User: The target is a (2Fe-2S)-binding protein from Cloacibacillus evryensis, possibly one domain of it, and the starting binder is a 67-residue minibinder. These are the chains.
Target sequence: MKERIVKTITLTVNRRSYSFTIGDGQNDMPENELLADTLRNRVGCTGVKLGCGQGACGACTVILNKKPVMSCMTLTLDCDEAEIVTIEGLADAATGRLSALQQSFVDHCGYQCGFCTPGVIMSAQALLEREELPTEEEVREALAGNYCRCGTHYSAVESIMAYVEQRRAAK
Starting binder sequence: QEPMPLSKEEMGNALLEIRRFIRERGFKRMHDMSKRDFRRMMRLAIAEGLSLETQNAFLMIDRYQYQ

The predicted pose of the binder on its target:
Amino acid sequence: MKERIVKTITLTVNRRSYSFTIGDGQNDMPENELLADTLRNRVGCTGVKLGCGQGACGACTVILNKKPVMSCMTLTLDCDEAEIVTIEGLADAATGRLSALQQSFVDHCGYQCGFCTPGVIMSAQALLEREELPTEEEVREALAGNYCRCGTHYSAVESIMAYVEQRRAAK
Amino acid sequence: QEPMPLSKEEMGNALLEIRRFIRERGFKRMHDMSKRDFRRMMRLAIAEGLSLETQNAFLMIDRYQYQ
Repeated sequence: MKERIVKTITLTVNRRSYSFTIGDGQNDMPENELLADTLRNRVGCTGVKLGCGQGACGACTVILNKKPVMSCMTLTLDCDEAEIVTIEGLADAATGRLSALQQSFVDHCGYQCGFCTPGVIMSAQALLEREELPTEEEVREALAGNYCRCGTHYSAVESIMAYVEQRRAAK
Repeated sequence: QEPMPLSKEEMGNALLEIRRFIRERGFKRMHDMSKRDFRRMMRLAIAEGLSLETQNAFLMIDRYQYQ
């Protein structure tokens, strides 16, 4: 019988700290648990969508340590000490107001299908944290991993570019 | 090459094997790796004959996460 090393990991989701024990107990996390499942089922971030489960659609995109990742292909075990942002973390915690980026999606009909849009917004958010005024080409490149059959891509690019123009005008 | 679909459990187990493989070679976590280093590990994993599930997970990550 192999002895297992019980390990406790701690990670931050949307500025709140969570601890999980890796082990075989009833409330323990199995070592092969995927981040998408941890976020949905243990943290309650149901805005993280599981589309294909294979990385091909990007619906599961979250921000991990300031980089966009596909949570369906990420081990929670590897997220010890990580900072994670999901779509639930973009709104103002005190007021509940949507972020300016989210509001731009509402204003420019960026929401064609609720399933793929959270991942698209997270990819855009990660880009906008790296690039203050990205070009339309840079936006399209950042969304290359977010494939949606509902045709949301055109509206998403328009919504993001409208937000970029708001940023430009405020400078 | 088109990667074969994996069940959720197969994906998790493949990612665990990738984790062990890269840690033996000096990389702590997959999401910290550069694209170049990740692709080098993928080629080594293929050459060393890791399971087909693990090779598929490498290909999925290379195709969808790093592209």
Where on the target does the binder sit?

Reply: It sits on a mostly greasy surface with acidic edges. The target's Leu34, Met73, Leu75 and Leu77 supply much of the grease, Glu31, Asp37 and Asp78 the negative charge, and Gln54 to Ala56 and Pro68 to Met70 a more polar, backbone-rich area. The binder covers this with helix 1, helix 3 and two loops. Everything here, structures and effects alike, is computed; no binding has been measured, so whether any of these designs binds is unknown.

User: Start with helix 1 and a loop. Hey, E9T+L15V+R19K+H31N: good idea or bad idea for binding?

Reply: Bad idea; predicted binding drops, and the starting design stays the reference. Binder Leu15 packs on the target's Met73, Thr74 and Leu75, but Val15 reaches only Leu75. Lys19 keeps Arg19's salt bridge to Asp78. In the loop, His31 packs on Leu64 and Asp78, while Asn31 makes only slight contacts. Lost packing from the smaller Val15 and from Asn31 may both contribute; Thr9, like Glu9, only grazes Asn32.

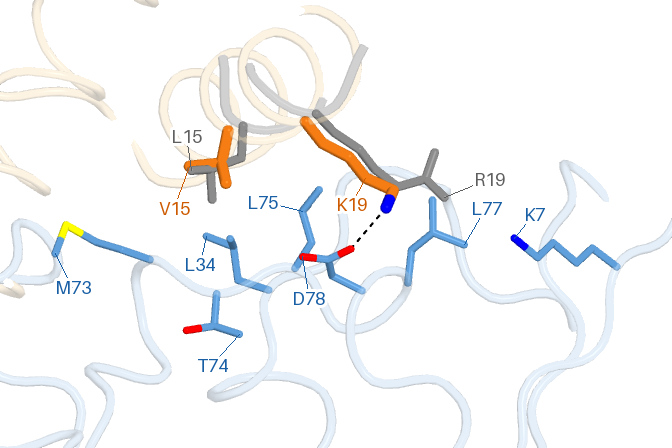
Close-up of R19K and L15V with target residues Leu34, Met73, Leu75 and Asp78 among those drawn; the old side chains are gray, the new ones orange and the target's residues blue. Only one of the repeated predictions is pictured each time, with dashes for its possible hydrogen bonds; a bond that most other predictions lack is treated as absent in the text.

User: Is complex formation with the target favoured or disfavoured by L6Y+G12A+M60L?

Reply: Favoured, according to the predictions, so all three replacements carry forward into a new reference. Tyr6, in a binder loop, keeps the backbone hydrogen bond that Leu6 made to the target's Gln54. On helix 1, Ala12 packs on Asn32 and Leu34, which Gly12 only grazed. On helix 3, Met60 packs on Gln54, whereas Leu60 packs on Met73. Extra nonpolar contact probably helps, but the three changes can't be separated.

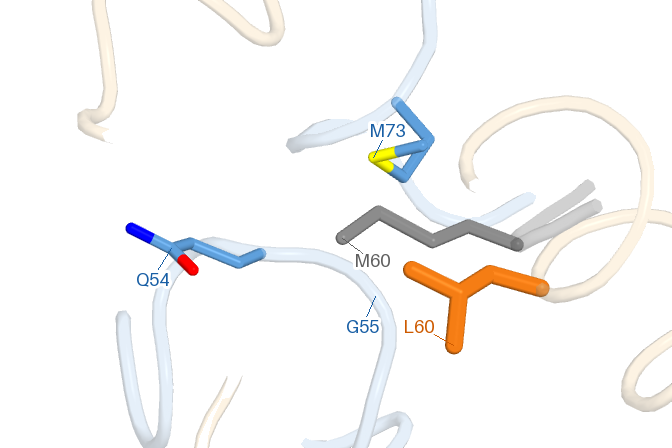
Close-up of M60L with target residues Gln54, Gly55 and Met73.

User: Does the E9R+E17D+R36K variant bind the target less well than the reference?

Reply: Yes, far less well, by prediction, and the reference is unchanged. Yet the contacts don't explain it. Arg9 on helix 1 grazes the target's Asn32 just as Glu9 did, and positions 17 on helix 1 and 36 on helix 2 have no steady target contact before or after. The cause may lie in the binder itself, but that is a guess.

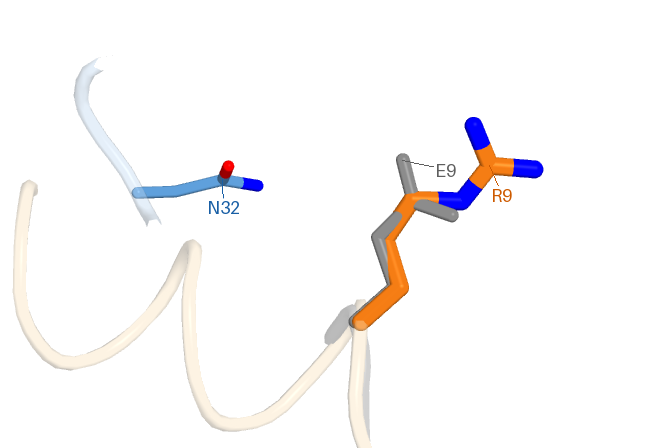
Close-up of E9R with target residue Asn32.

User: Does the L15F+L16R+D32A+Q67L variant enhance binding of the binder to the target?

Reply: No, it is predicted to reduce binding by a large margin; the reference stays. In the reference, helix 1's Leu15 packs on the target's Met73 and Leu75, and Leu16 on Glu31, Asn32 and Leu75. Gln67, near the binder's end, packs on Ala144, while loop residue Asp32 touches nothing steadily. With the replacements, the model can't place the binder reliably, so new contacts can't be read. A charged Arg16 replacing a greasy leucine is a plausible problem, though not an isolated one.

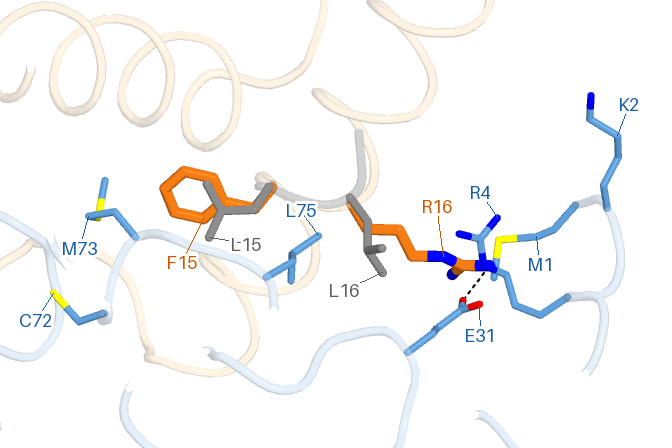
Close-up of L15F and L16R with target residues Glu31, Cys72, Met73 and Leu75 among those drawn.

User: What's the verdict on E9V+L15I+R19K?

Reply: Unfavourable, with much weaker predicted binding, and nothing is carried forward. Ile15 still packs on the target's Met73 and Leu75, as Leu15 did, and Lys19 retains Arg19's packing and its salt bridge to Asp78. Val9 loses only Glu9's slight touch on Asn32. Nearby, Leu16 stops packing on Leu75 and the loop's His31 loses its backbone hydrogen bond to Lys67. Those losses may matter, but they hardly account for so large a drop.

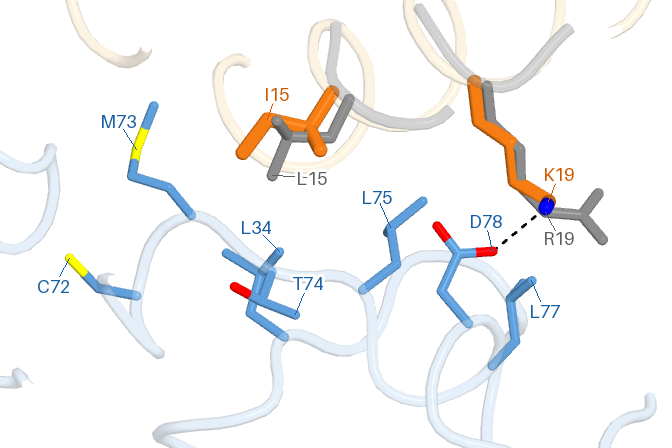
Close-up of R19K and L15I with target residues Met73, Leu75, Leu77 and Asp78 among those drawn.

User: Is N13D+L60R+Q67N deleterious to binding of the target?

Reply: No, it is predicted to be neutral, and the reference is kept. Asp13 on helix 1 preserves Asn13's hydrogen bond to the target's Asn32. On helix 3, Leu60's packing on Met73 gives way to Arg60, which packs on Gln54 and Gly55 and hydrogen-bonds to Gln54's backbone. Asn67 touches Ala144 more lightly than Gln67. The new polar contacts may offset the lost greasy one.

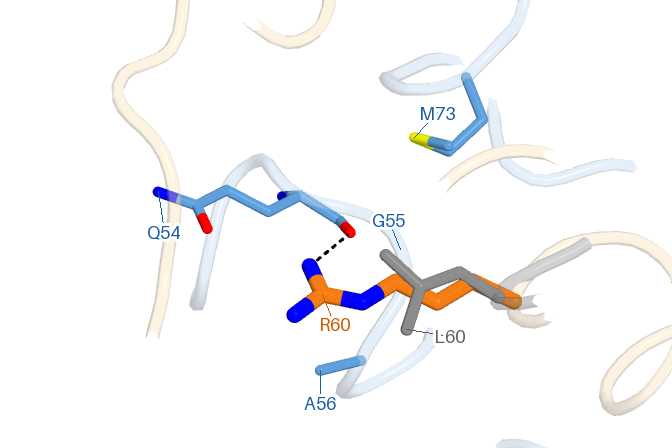
Close-up of L60R with target residues Gln54, Gly55, Ala56 and Met73.

User: Hey, R19F+R29D+R63F+Q67V: good idea or bad idea for binding?

Reply: Bad idea; predicted binding falls sharply, and the reference holds. Phe19 on helix 1 still packs on the target's Leu75, Leu77 and Asp78 but can't form Arg19's salt bridge to Asp78. In the loop, Arg29 packs on that same aspartate, while Asp29 only brushes it. Phe63 and Val67 have no steady contact, and the whole binder shifts. Losing positive charge beside an acidic residue likely hurts, though four changes came together.

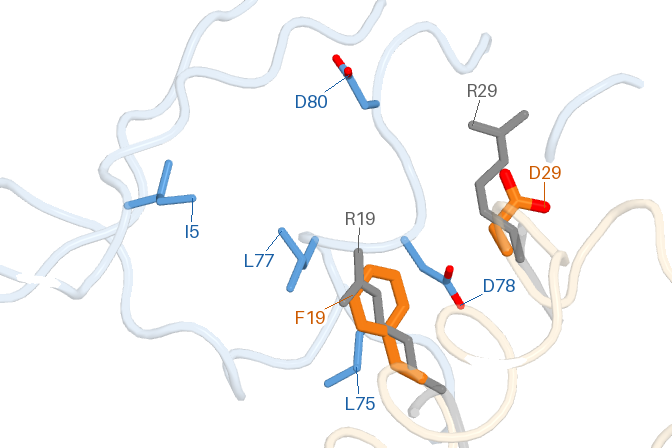
Close-up of R19F and R29D with target residues Leu75, Leu77 and Asp78 among those drawn.

User: Is complex formation with the target favoured or disfavoured by L16I+R29E+Y64A?

Reply: Strongly disfavoured, in the predictions, so the reference remains. On helix 3, Tyr64 packs on the target's Pro68, Val69, Met70 and Gly145 and hydrogen-bonds to Thr61; Ala64 packs on only Gly55 and Met70. Ile16 keeps Leu16's contacts, and Glu29 still packs on Asp78, despite being negative like it. Losing the large aromatic side chain is the likeliest reason, with Glu29's charge a possible second.

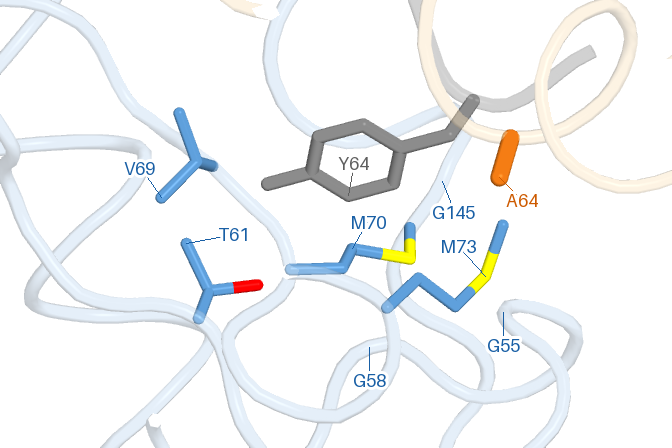
Close-up of Y64A with target residues Gly55, Thr61, Val69, Met70 and Gly145 among those drawn.

User: Does the E9R+N13E+Y64R variant bind the target less well than the reference?

Reply: Yes, less well, by prediction; the reference stands. Arg64 on helix 3 is well occupied: it packs on the target's Gly55, Ala56, Met70 and Met73 and hydrogen-bonds to Gly55's backbone. But it gives up Tyr64's contacts with Thr61, Pro68, Val69 and Gly145. On helix 1, Glu13 merely grazes Asn32, to which Asn13 hydrogen-bonds, and Arg9 loses even Glu9's slight touch. The missing hydrogen bonds and aromatic ring may outweigh what arginine gains.

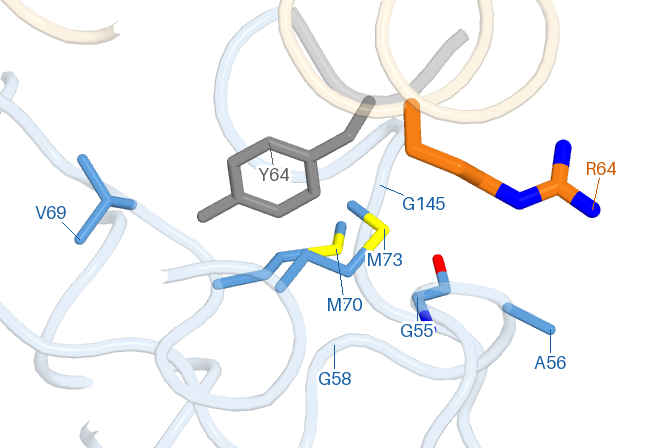
Close-up of Y64R with target residues Gly55, Ala56, Val69, Met70 and Met73 among those drawn.

User: Does the Y6L+M30Y+Q67N variant enhance binding of the binder to the target?

Reply: No, it is predicted to reduce binding, and the reference keeps Tyr6. Leu6 makes the same backbone hydrogen bond to the target's Gln54. In the loop, Tyr30 hydrogen-bonds to Met73's backbone, where Met30 made only slight contact. Asn67 loses Gln67's packing on Ala144, and the unchanged Tyr64 loses its hydrogen bond to Thr61. Those losses may outweigh Tyr30's gain; no single replacement can be blamed.

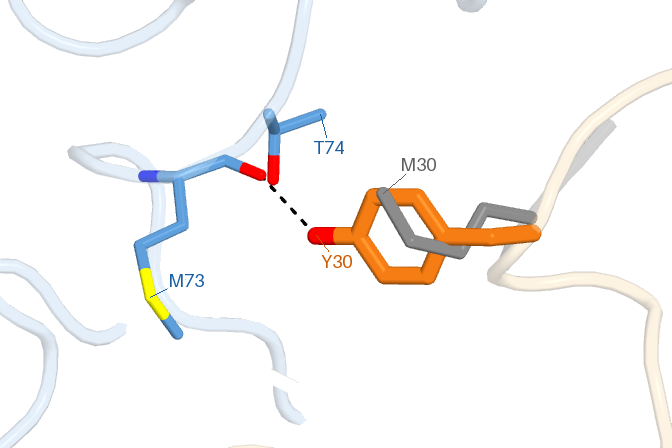
Close-up of M30Y with target residues Met73 and Thr74.

User: What's the verdict on Y6L+K8E+A47E+L59R?

Reply: Favourable: predicted binding improves, and all four replacements enter the new reference. The contacts don't show why. Leu6 again keeps the backbone hydrogen bond to the target's Gln54. On helix 1, Glu8 still packs on Leu34 but swaps Lys8's salt bridge with Asp37 for a nearby like charge, which should be unhelpful in itself. Glu47 on helix 2 and Arg59 on helix 3 have no steady target contact, so any benefit from them would be indirect.

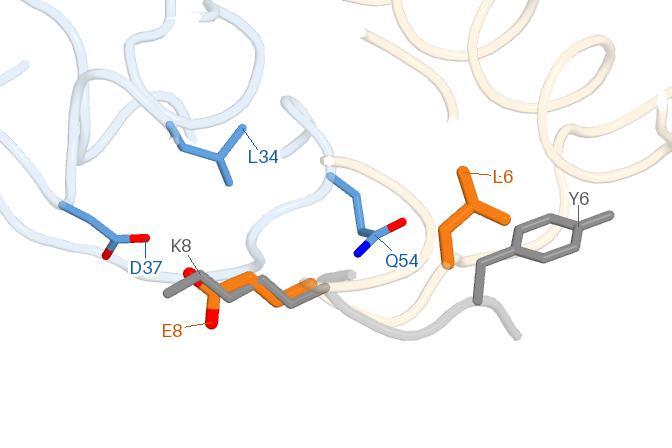
Close-up of K8E and Y6L with target residues Leu34, Asp37 and Gln54.

User: Is M30Y+M41L+N56S deleterious to binding of the target?

Reply: No, it is neutral in the predictions, so the reference is retained. Tyr30, in the loop, hydrogen-bonds to the target's Met73 backbone, while Met30 only grazes Met73 and Asp78. Leu41 on helix 2 and Ser56 on helix 3 sit away from steady contact, like the residues they replace. The added hydrogen bond evidently brings no clear net gain here.

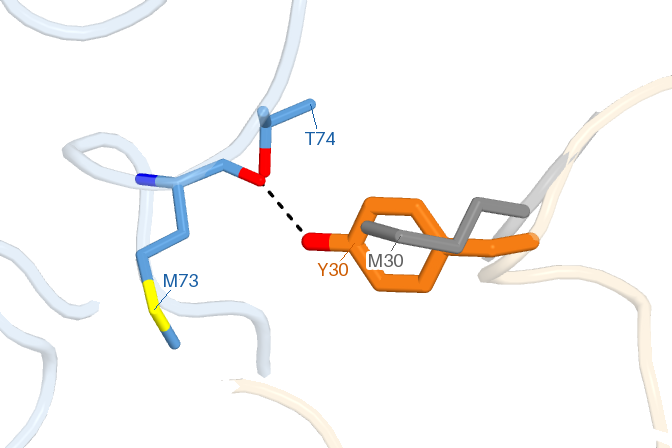
Close-up of M30Y with target residues Met73 and Thr74.

User: Hey, N13R+L15Q+R29Y: good idea or bad idea for binding?

Reply: Bad idea; binding is predicted to drop, and the reference doesn't change. On helix 1, Arg13 loses Asn13's hydrogen bond to the target's Asn32. Gln15 keeps Leu15's packing on Met73 and Leu75 and adds a hydrogen bond to Met73's backbone. Tyr29 in the loop still packs on Asp78, but without Arg29's positive charge. A polar side chain in a greasy spot, the lost hydrogen bond and the lost charge are all possible causes.

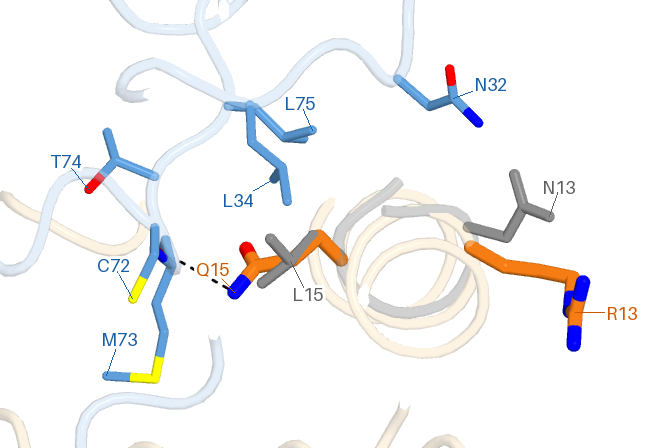
Close-up of L15Q and N13R with target residues Asn32, Leu34, Met73 and Leu75 among those drawn.

User: Is complex formation with the target favoured or disfavoured by N13L+L16F+R29Q?

Reply: Disfavoured, by prediction, and the reference stays put. Leu13 can't make Asn13's side-chain hydrogen bond and only grazes the target's Asn32. Also on helix 1, Phe16 packs on Ile5, Glu31, Leu75 and Leu77, trading Leu16's contact with Asn32 for more greasy ones. Gln29 still packs on Asp78 but is uncharged. The lost polar and charge interactions probably cost more than the bulkier Phe16 returns.

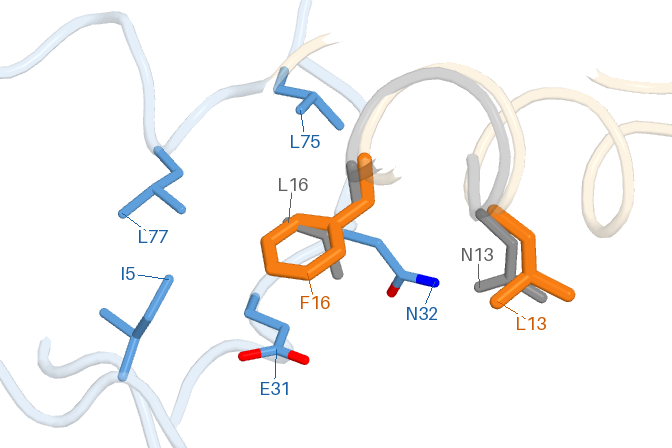
Close-up of L16F and N13L with target residues Ile5, Glu31, Asn32, Leu75 and Leu77.

User: Does the L6F+E8I+R29M+H31D variant bind the target less well than the reference?

Reply: Yes, far less well, in the predictions, so the reference survives. Phe6 retains the backbone hydrogen bond to the target's Gln54. On helix 1, Ile8 packs on Leu50 instead of Leu34. The loop suffers most: Met29 only brushes Asp78, and Asp31 loses all of His31's steady contacts, including packing on Leu64 and Asp78 and the backbone hydrogen bond to Lys67. Placing a negative Asp31 in a region that includes Asp78 is a likely contributor.

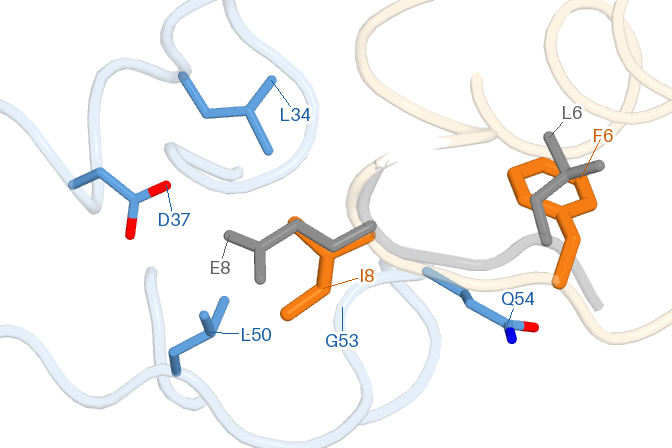
Close-up of E8I and L6F with target residues Leu34, Asp37, Leu50, Gly53 and Gln54.

User: Does the E8K+M30D+L60M variant enhance binding of the binder to the target?

Reply: No, predicted binding is unaltered, and the reference keeps Glu8, Met30 and Leu60. Lys8 on helix 1 packs on the target's Leu34 and regains the salt bridge with Asp37. In the loop, Asp30 puts a like charge near Asp78. On helix 3, Met60 packs on Gln54, where Leu60 only grazes Gln54 and Met73. The gain at position 8 may be cancelled by the charge at 30.

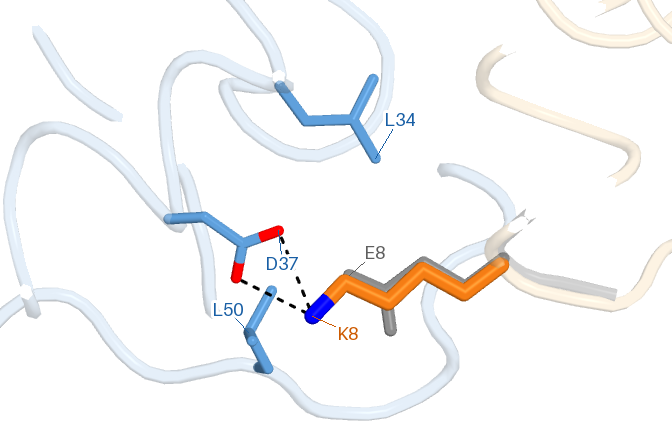
Close-up of E8K with target residues Leu34, Asp37 and Leu50.

User: Which design is best overall, and what does this target want from a binder?

Reply: The best is the reference left standing, predicted to bind far better than the start. It differs by K8E+G12A+A47E+L59R+M60L, with Leu6 back to its original identity.
Final binder sequence: QEPMPLSEEEMANALLEIRRFIRERGFKRMHDMSKRDFRRMMRLAIEEGLSLETQNAFRLIDRYQYQ

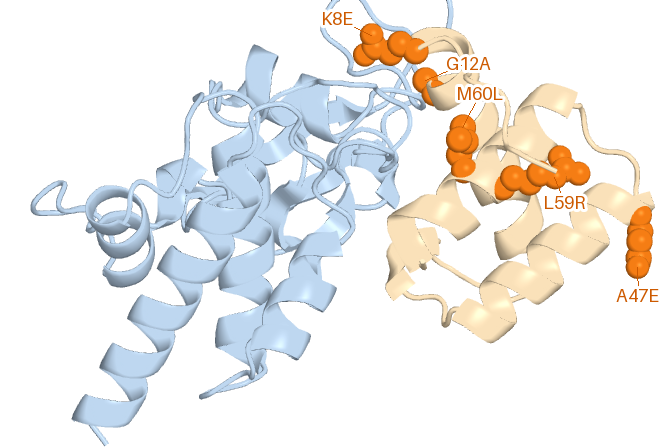
The whole final complex, target pale blue and binder pale orange, with the side chains that differ from the start as orange spheres.

The predictions favor a greasy helix 1 face, with Leu15 and Leu16 against the target's Met73 and Leu75. Valine, isoleucine, phenylalanine and glutamine at 15, and arginine, isoleucine and phenylalanine at 16, appear only in weaker variants, always alongside other changes. Small Ala12 suits the space by Asn32 and Leu34.

Position 13 wants a side chain that hydrogen-bonds to Asn32: asparagine does, aspartate is tolerated, and the variants that lose this bond all fare worse. Near Asp78, keep positive Arg19 and Arg29; no replacement at either helps, though lysine at 19 preserves the salt bridge. Keep His31 too, and avoid aspartate there. At 64, a large aromatic tyrosine looks better than alanine or arginine.

Other positions are more forgiving. Position 6 contributes through its backbone, position 60 accepts leucine, methionine or arginine, and position 8 accepts lysine or glutamate. Above all, avoid trading away greasy packing or positive charge near Asp78 for an extra hydrogen bond. Because the replacements came in groups, these are leanings, not proofs, and contacts alone leave some effects unexplained.